# Shaping a Minibinder Interface with a DUF1934 Protein

The target was a DUF1934 domain-containing protein, and the sequence used may represent a single domain. Its binding site lay mostly on β-strands, where aliphatic and aromatic side chains sat among charged ones.

Target sequence: MTAITINLTSKITQENESETFTKQIPGKMTEENGITRISYDEEEAISVKMLLKEDELIIRRGADKNNYSFMKFVPGEKESCRYVVEGRQMDMVSVTNLLEYVTQEDGSRKLRVEYDLFNGLYLIGNYTVTLIFT

Starting design, a helical minibinder of 83 residues: SDDDLEELFRRYLKQYFRRFLRMKRDGESDDDIIEFIADKVLSIEDDEAREEVYLLMAALMMIQGFPGALRFAREVRERMERQ

The predicted pose of the binder on its target:
């Protein structure tokens, strides 16, 4: 595992109003055979793990088997997102608009996913999540 | 009707999630955010709507990476069980 510094930007847009949140987090990365793994910790013993293949991103976030989420992003596809809250499971649906992973001119890596998140037919919002790391 | 209740539940979720986002943007403490949103969720009189809004708010807080998401989920569950 390689130590990295992650600059995370999360943007949510609802009915043309947007909120953007940015933070810098220490993390870890491996890259082998076309598979990139990224991990970092949040407060309250919450761990975030991302697995990136050529056209697929998986994000697992959680503290334990009773409190976690699983999101899968495939460009142009509708995917079920699992959320377990105090042992109760619920699902939402994501529609992935963009998944991009590139090395920038300064050598940093940029991972970006844009998706719409739905509860049934109700649009929760449009999300853009960007990680820039070295 | 049941359809109207589902629509009202989704409107409440939208209001509470947008309020959460604004409190987070404004730099309010995790404790203040948890208490305010919990009080709003617990104020929903319909038991089924309250449970659904609770689960969705906790999930959305987790998606946002809110450090207090787990504490919110546990504290609201405990308070609902005391009602």
């Amino acid at each position: 595992m390689t130590a990295i510094t992650i600059n995370l930007t999360s943007k949510i847009t609802q009915e043309n109003e947007s909120e953007t949140f940015t933070k810098q987090i220490p993390g870890k990365m491996t890259e082998e055979n076309g598979i990139t793994r990224i991990s970092y910790d949040e407060e309250e013993a919450i761990s975030v793990k991302m697995l990136l293949k050529e056209d697929e991103l998986i994000i697992r976030r959680g503290a334990d088997k009773n409190n976690y989420s699983f999101m899968k992003f495939v460009p142009g596809e509708k995917e079920s997102c699992r959320y377990v809250v105090e042992g109760r499971q619920m699902d939402m649906v994501s529609v992935t608009n963009l998944l991009e992973y590139v090395t920038q001119e300064d050598g940093s890596r940029k991972l970006r996913v844009e998706y719409d998140l739905f509860n049934g037919l109700y649009l929760i919002g449009n999300y853009t999540v960007t990680l820039i790391f070295t | 009707s049941d359809d109207d209740l589902e629509e009202l539940f989704r409107r409440y979720l939208k209001q509470y999630f947008r309020r959460f986002l604004r409190m987070k943007r404004d730099g309010e403490s995790d404790d203040d955010i948890i208490e305010f949103i919990a009080d709003k969720v617990l104020s929903i009189e319909d038991d089924e709507a309250r449970e659904e809004v609770y689960l969705l708010m906790a999930a959305l807080m987790m998606i946002q990476g809110f450090p207090g998401a787990l504490r919110f989920a546990r504290e609201v569950r405990e308070r609902m069980e005391r009602q």

All structures and binding outcomes described here were computed predictions, and none was measured experimentally. Each step applied two edits to the parent sequence, meaning the best design up to that point, and was compared with it.

## Helices 1 and 3 and the loop after helix 3

The first step, R10S/L56I, left the ranking about level. In helix 1, R10 had touched target Y122 and hydrogen-bonded to the backbone of target N119, whereas serine made no lasting contact. In helix 3, I56 kept target M90 but lost M92 and N119. These losses appeared tolerable, perhaps because binder F9 now reached target Y122. The starting design remained the parent sequence.

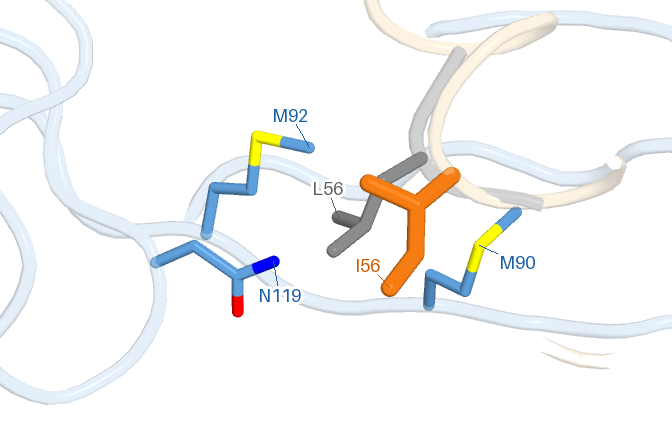
L56I beside target M90, M92 and N119, with the old side chain in gray, the new one in orange and target residues in blue. Each close-up shows one of several predicted models, with close polar atoms joined by dashes; the discussion ignores those that don't recur across predictions.

With L13P/A58L, predicted affinity fell sharply, and the pair was discarded. Position 13 had no stable target contact in either form, and L58 lay against target V85 as alanine had. Proline may have disrupted helix 1, or leucine may have crowded helix 3, where binder L55 lost target V85 and binder E51 lost its salt bridge to target R88.

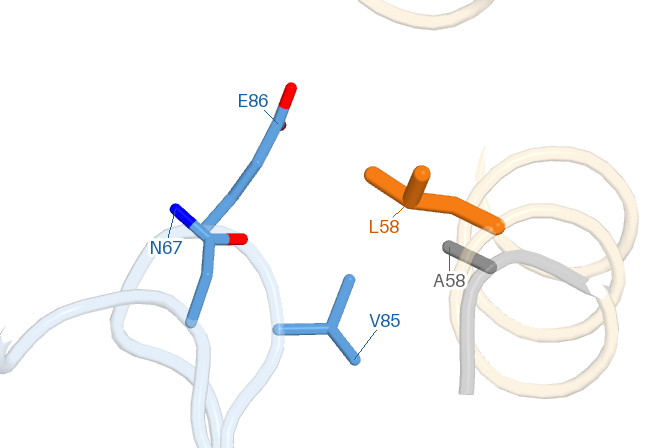
A58L with target N67, V85 and E86.

K24L/G65I ranked lower and was set aside. L24 retained the contact with target F21, while I65 packed against target L8 and E42 where glycine had only grazed the surface. Added packing did not explain the decline, although the binder's loop may have needed the backbone freedom of glycine.

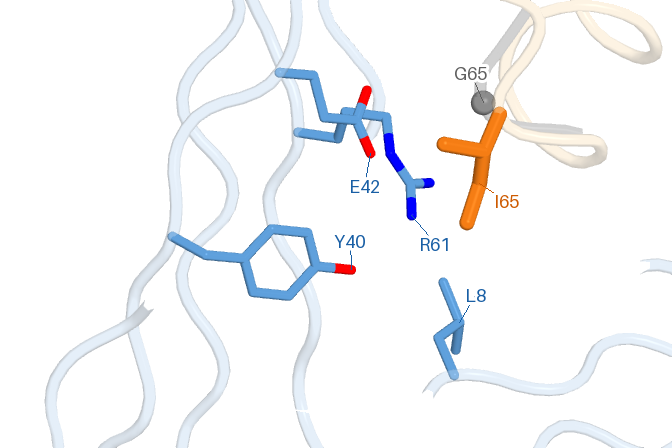
G65I among target L8, Y40, E42 and R61.

R22N/L56Y made little difference to the calculation and was not retained. Position 22 stayed at the fringe of the interface. Y56 still covered target M90 and M92, though no longer N119, suggesting that these flexible methionines could accommodate an aromatic ring.

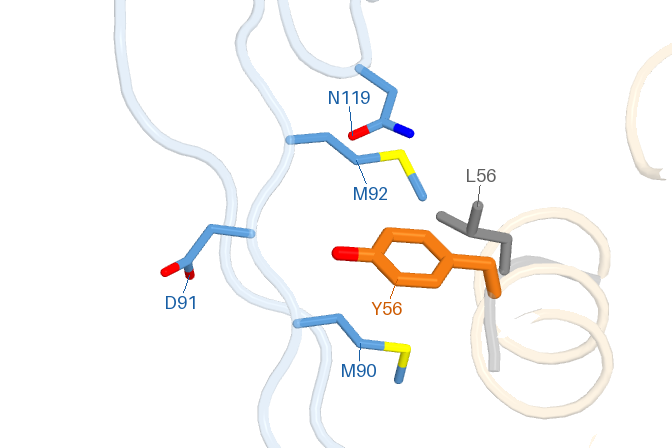
L56Y near target M90, D91, M92 and N119.

The calculation strongly disfavored L21D/L55Y, leaving the parent sequence in place. L21 had rested on target I12 and F21, but aspartate instead lay against target E19, another acid. Y55 kept all of leucine's partners, target V85, R88 and M90. Lost hydrophobic packing at position 21 was thus the likelier cause, though it was not tested alone.

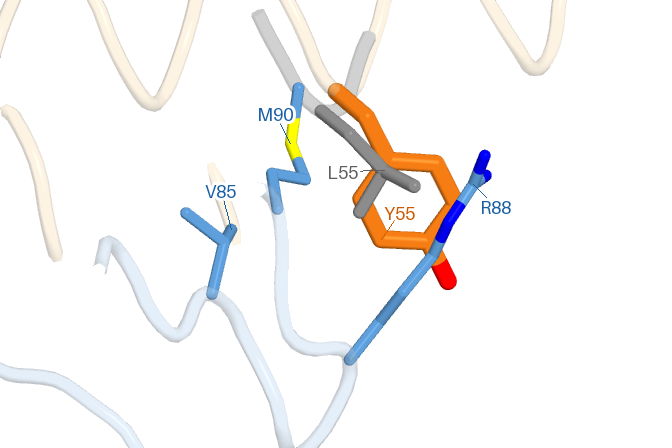
L55Y alongside target V85, R88 and M90.

## Around target Y83, Y127 and Q14

Predicted affinity fell with R18K/A59L, which was also dropped. K18 preserved the salt bridge to target E17 but gave up arginine's packing and backbone hydrogen bond with target Q14. L59 reached target M92 as well as Y83. Either the missing hydrogen bond or crowding in a space suited to alanine could have been responsible.

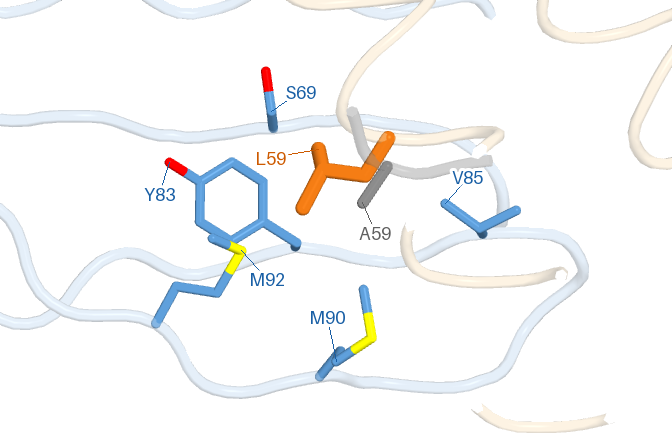
A59L with target S69, Y83, V85, M90 and M92.

F17Y/I63D ranked higher and became the parent sequence. Y17 stayed on target I124, left I12 and used its added hydroxyl to hydrogen-bond with target Y127. I63 had packed against that same tyrosine, whereas D63 formed a salt bridge with target R61 and both packed against and hydrogen-bonded to target Y83. Supplying partners for these polar groups plausibly helped, but the gain belonged to the two edits together.

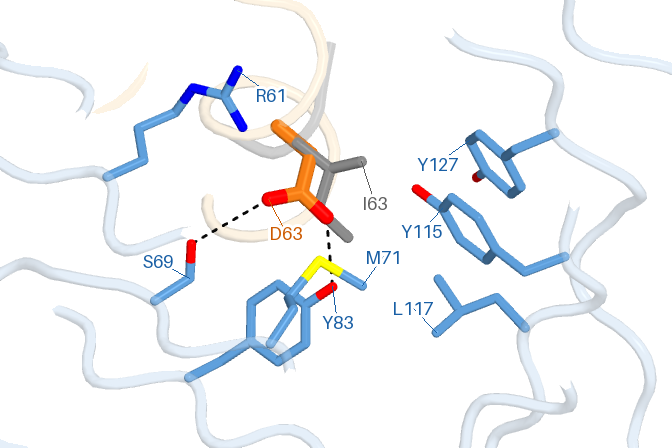
I63D among target residues including R61, Y83 and Y127.

Predicted affinity held roughly steady with R10G/Q64N, and neither edit was adopted. Glycine gave up the contact with target Y122, and the shorter N64 only brushed target I12 and F21, where glutamine had packed against I12. As in the first step, arginine at position 10 seemed dispensable.

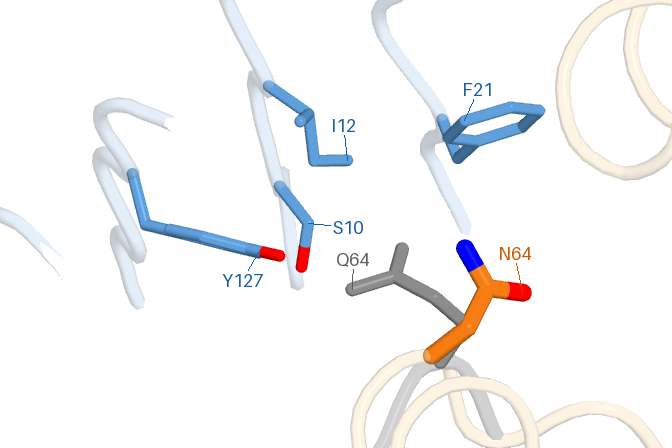
Q64N near target S10, I12, F21 and Y127.

K14H/R74K ranked alongside the parent sequence without replacing it. Histidine lost the salt bridge from K14 to target E15, and K74 lost a backbone hydrogen bond with target E86. Both target residues lay in loops, where mobility and competition from water may have limited the value of such contacts.

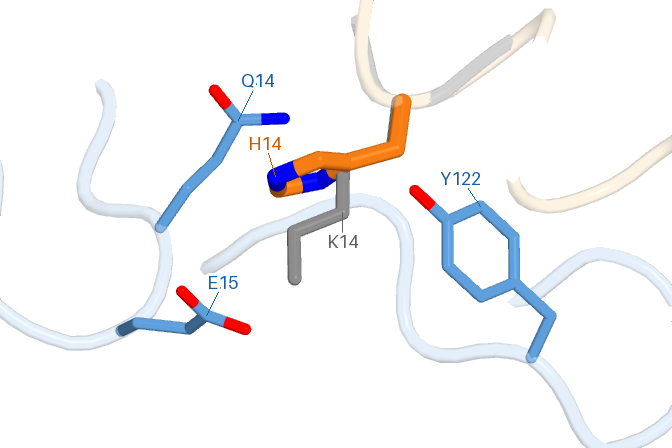
K14H beside target Q14, E15 and Y122.

The calculation was similarly indifferent to K24W/D63I, so the parent sequence stood. W24 lay on target F21 as lysine had. Restoring I63 exchanged the salt bridge and hydrogen bond for packing against target Y83 and Y127. Aspartate was therefore not essential here, although a benefit from tryptophan could have masked the cost of removing it.

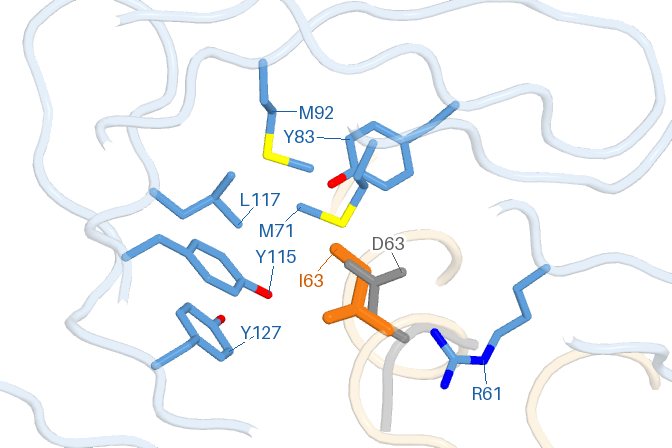
D63I among target residues including R61, M71, Y83 and Y127.

## The flanks at target F21 and E86

Predicted affinity rose with K24M/E52R, and both edits were carried forward with F17Y/I63D. M24 kept the contact with target F21, offering its ring an uncharged, flexible side chain. R52 came only marginally within reach of target N119, where glutamate had made no stable contact. Elsewhere, binder Y54 gained target V85, and binder Q64 shifted from target I12 to F21. Better nonpolar packing was a reasonable explanation, but the edits were not separated.

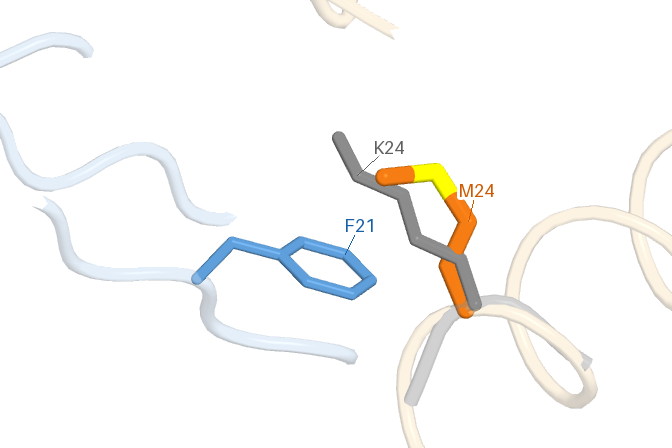
K24M beside target F21.

R10Q/R74K ranked about the same as this new parent sequence and was not kept. Glutamine preserved the packing against target Y122, while K74 formed a salt bridge with target E86, which arginine had scarcely reached. Neither losing nor gaining a polar contact with this glutamate had accompanied a clear change in rank.

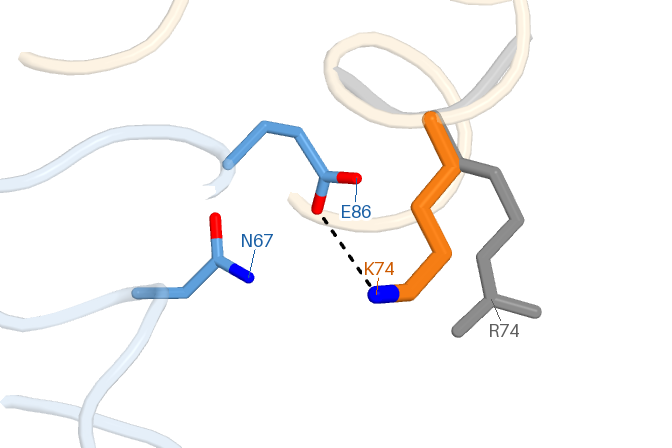
R74K with target N67 and E86.

M24W/R25K also left predicted affinity essentially unchanged, and the parent sequence was retained. Tryptophan took over methionine's contact with target F21. K25 still lay against target E19 and F21, but traded the salt bridge with E19 for a hydrogen bond to the backbone of target T20. This flank appeared to accept more than one arrangement of large side chains.

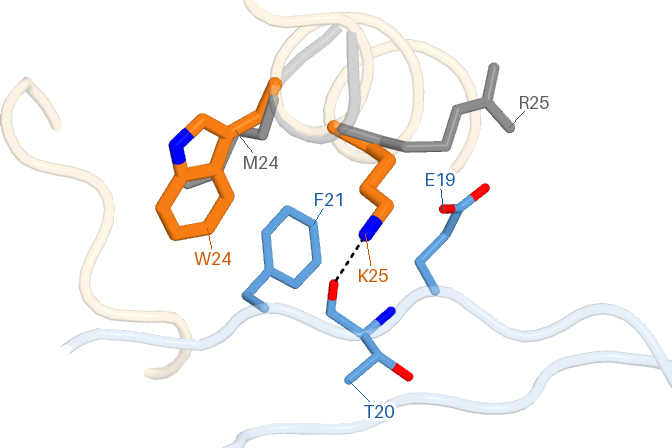
M24W and R25K alongside target E19, T20 and F21.

## The nonpolar patches and their polar neighbors

R25W/L56K ranked far lower and was rejected. W25 still touched target E19 but lost the salt bridge, along with the contact to target F21. K56 kept leucine's neighbors and added a hydrogen bond to target N119, yet placed a charge beside target M90 and M92. Since isoleucine and tyrosine had been tolerated there, partial burial of that charge was a plausible cost, alongside the loss of R25.

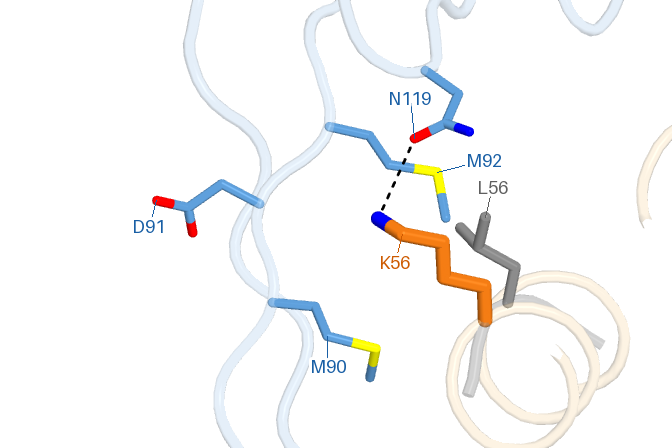
L56K near target M90, D91, M92 and N119.

L21Y/E51I was disfavored by the calculation and went no further. Y21 retained target I12 and F21, reached E19 and hydrogen-bonded to target S10, while I51 lost the salt bridge to target R88. That loss may have outweighed the new contacts, or the larger ring may have displaced its neighbors, since binder R25 stopped packing against target E19 and binder Q64 left target F21.

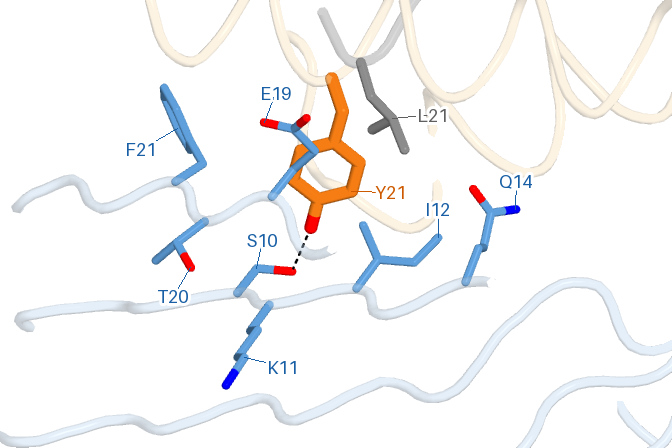
L21Y among target residues including S10, I12, E19 and F21.

D63E/R77S produced no appreciable change in rank and was not adopted. E63 kept the salt bridge to target R61 and the packing against target Y83, but its hydrogen bond moved from Y83 to target S69. S77 removed a positive charge from beside target R88 without evident benefit, suggesting that this repulsion was minor.

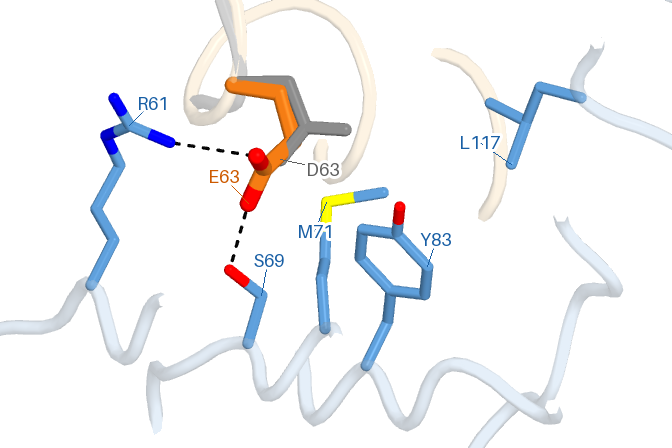
D63E with target R61, S69, M71, Y83 and L117.

## The interface as a whole

The best design carried F17Y/K24M/E52R/I63D. It ranked far higher than the starting design, and its interface was predicted with confidence.

Final sequence: SDDDLEELFRRYLKQYYRRFLRMMRDGESDDDIIEFIADKVLSIEDDEARERVYLLMAALMMDQGFPGALRFAREVRERMERQ

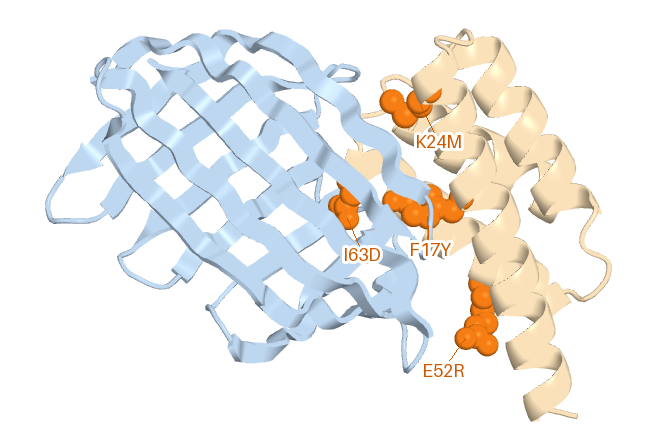
The whole final complex, with the target in pale blue, the binder in pale orange and side chains that differ from the start as orange spheres.

Against this target, the predictions favored nonpolar packing from helices 1 and 3. Binder L21 covered target I12 and F21, binder L55 met target V85, and binder L56 and L60 covered target M90, M92 and I124. Methionine or tryptophan at position 24 suited target F21. Within this surface, the favored design placed tyrosine at 17 to hydrogen-bond with target Y127 and an acid at 63 to pair with target R61, although isoleucine at 63 was tolerated alongside W24. Binder R18, R25 and E51 supplied bordering salt bridges, whereas positions 10, 14, 74 and 77 appeared permissive.

Because all edits were paired, the features to avoid remained inferences. The predictions disfavored designs with a charge at binder position 21 or 56, tyrosine at 21, leucine in place of A58 or A59, proline within helix 1, or a bulky replacement for G65, as well as those that removed the charge at 25 or 51.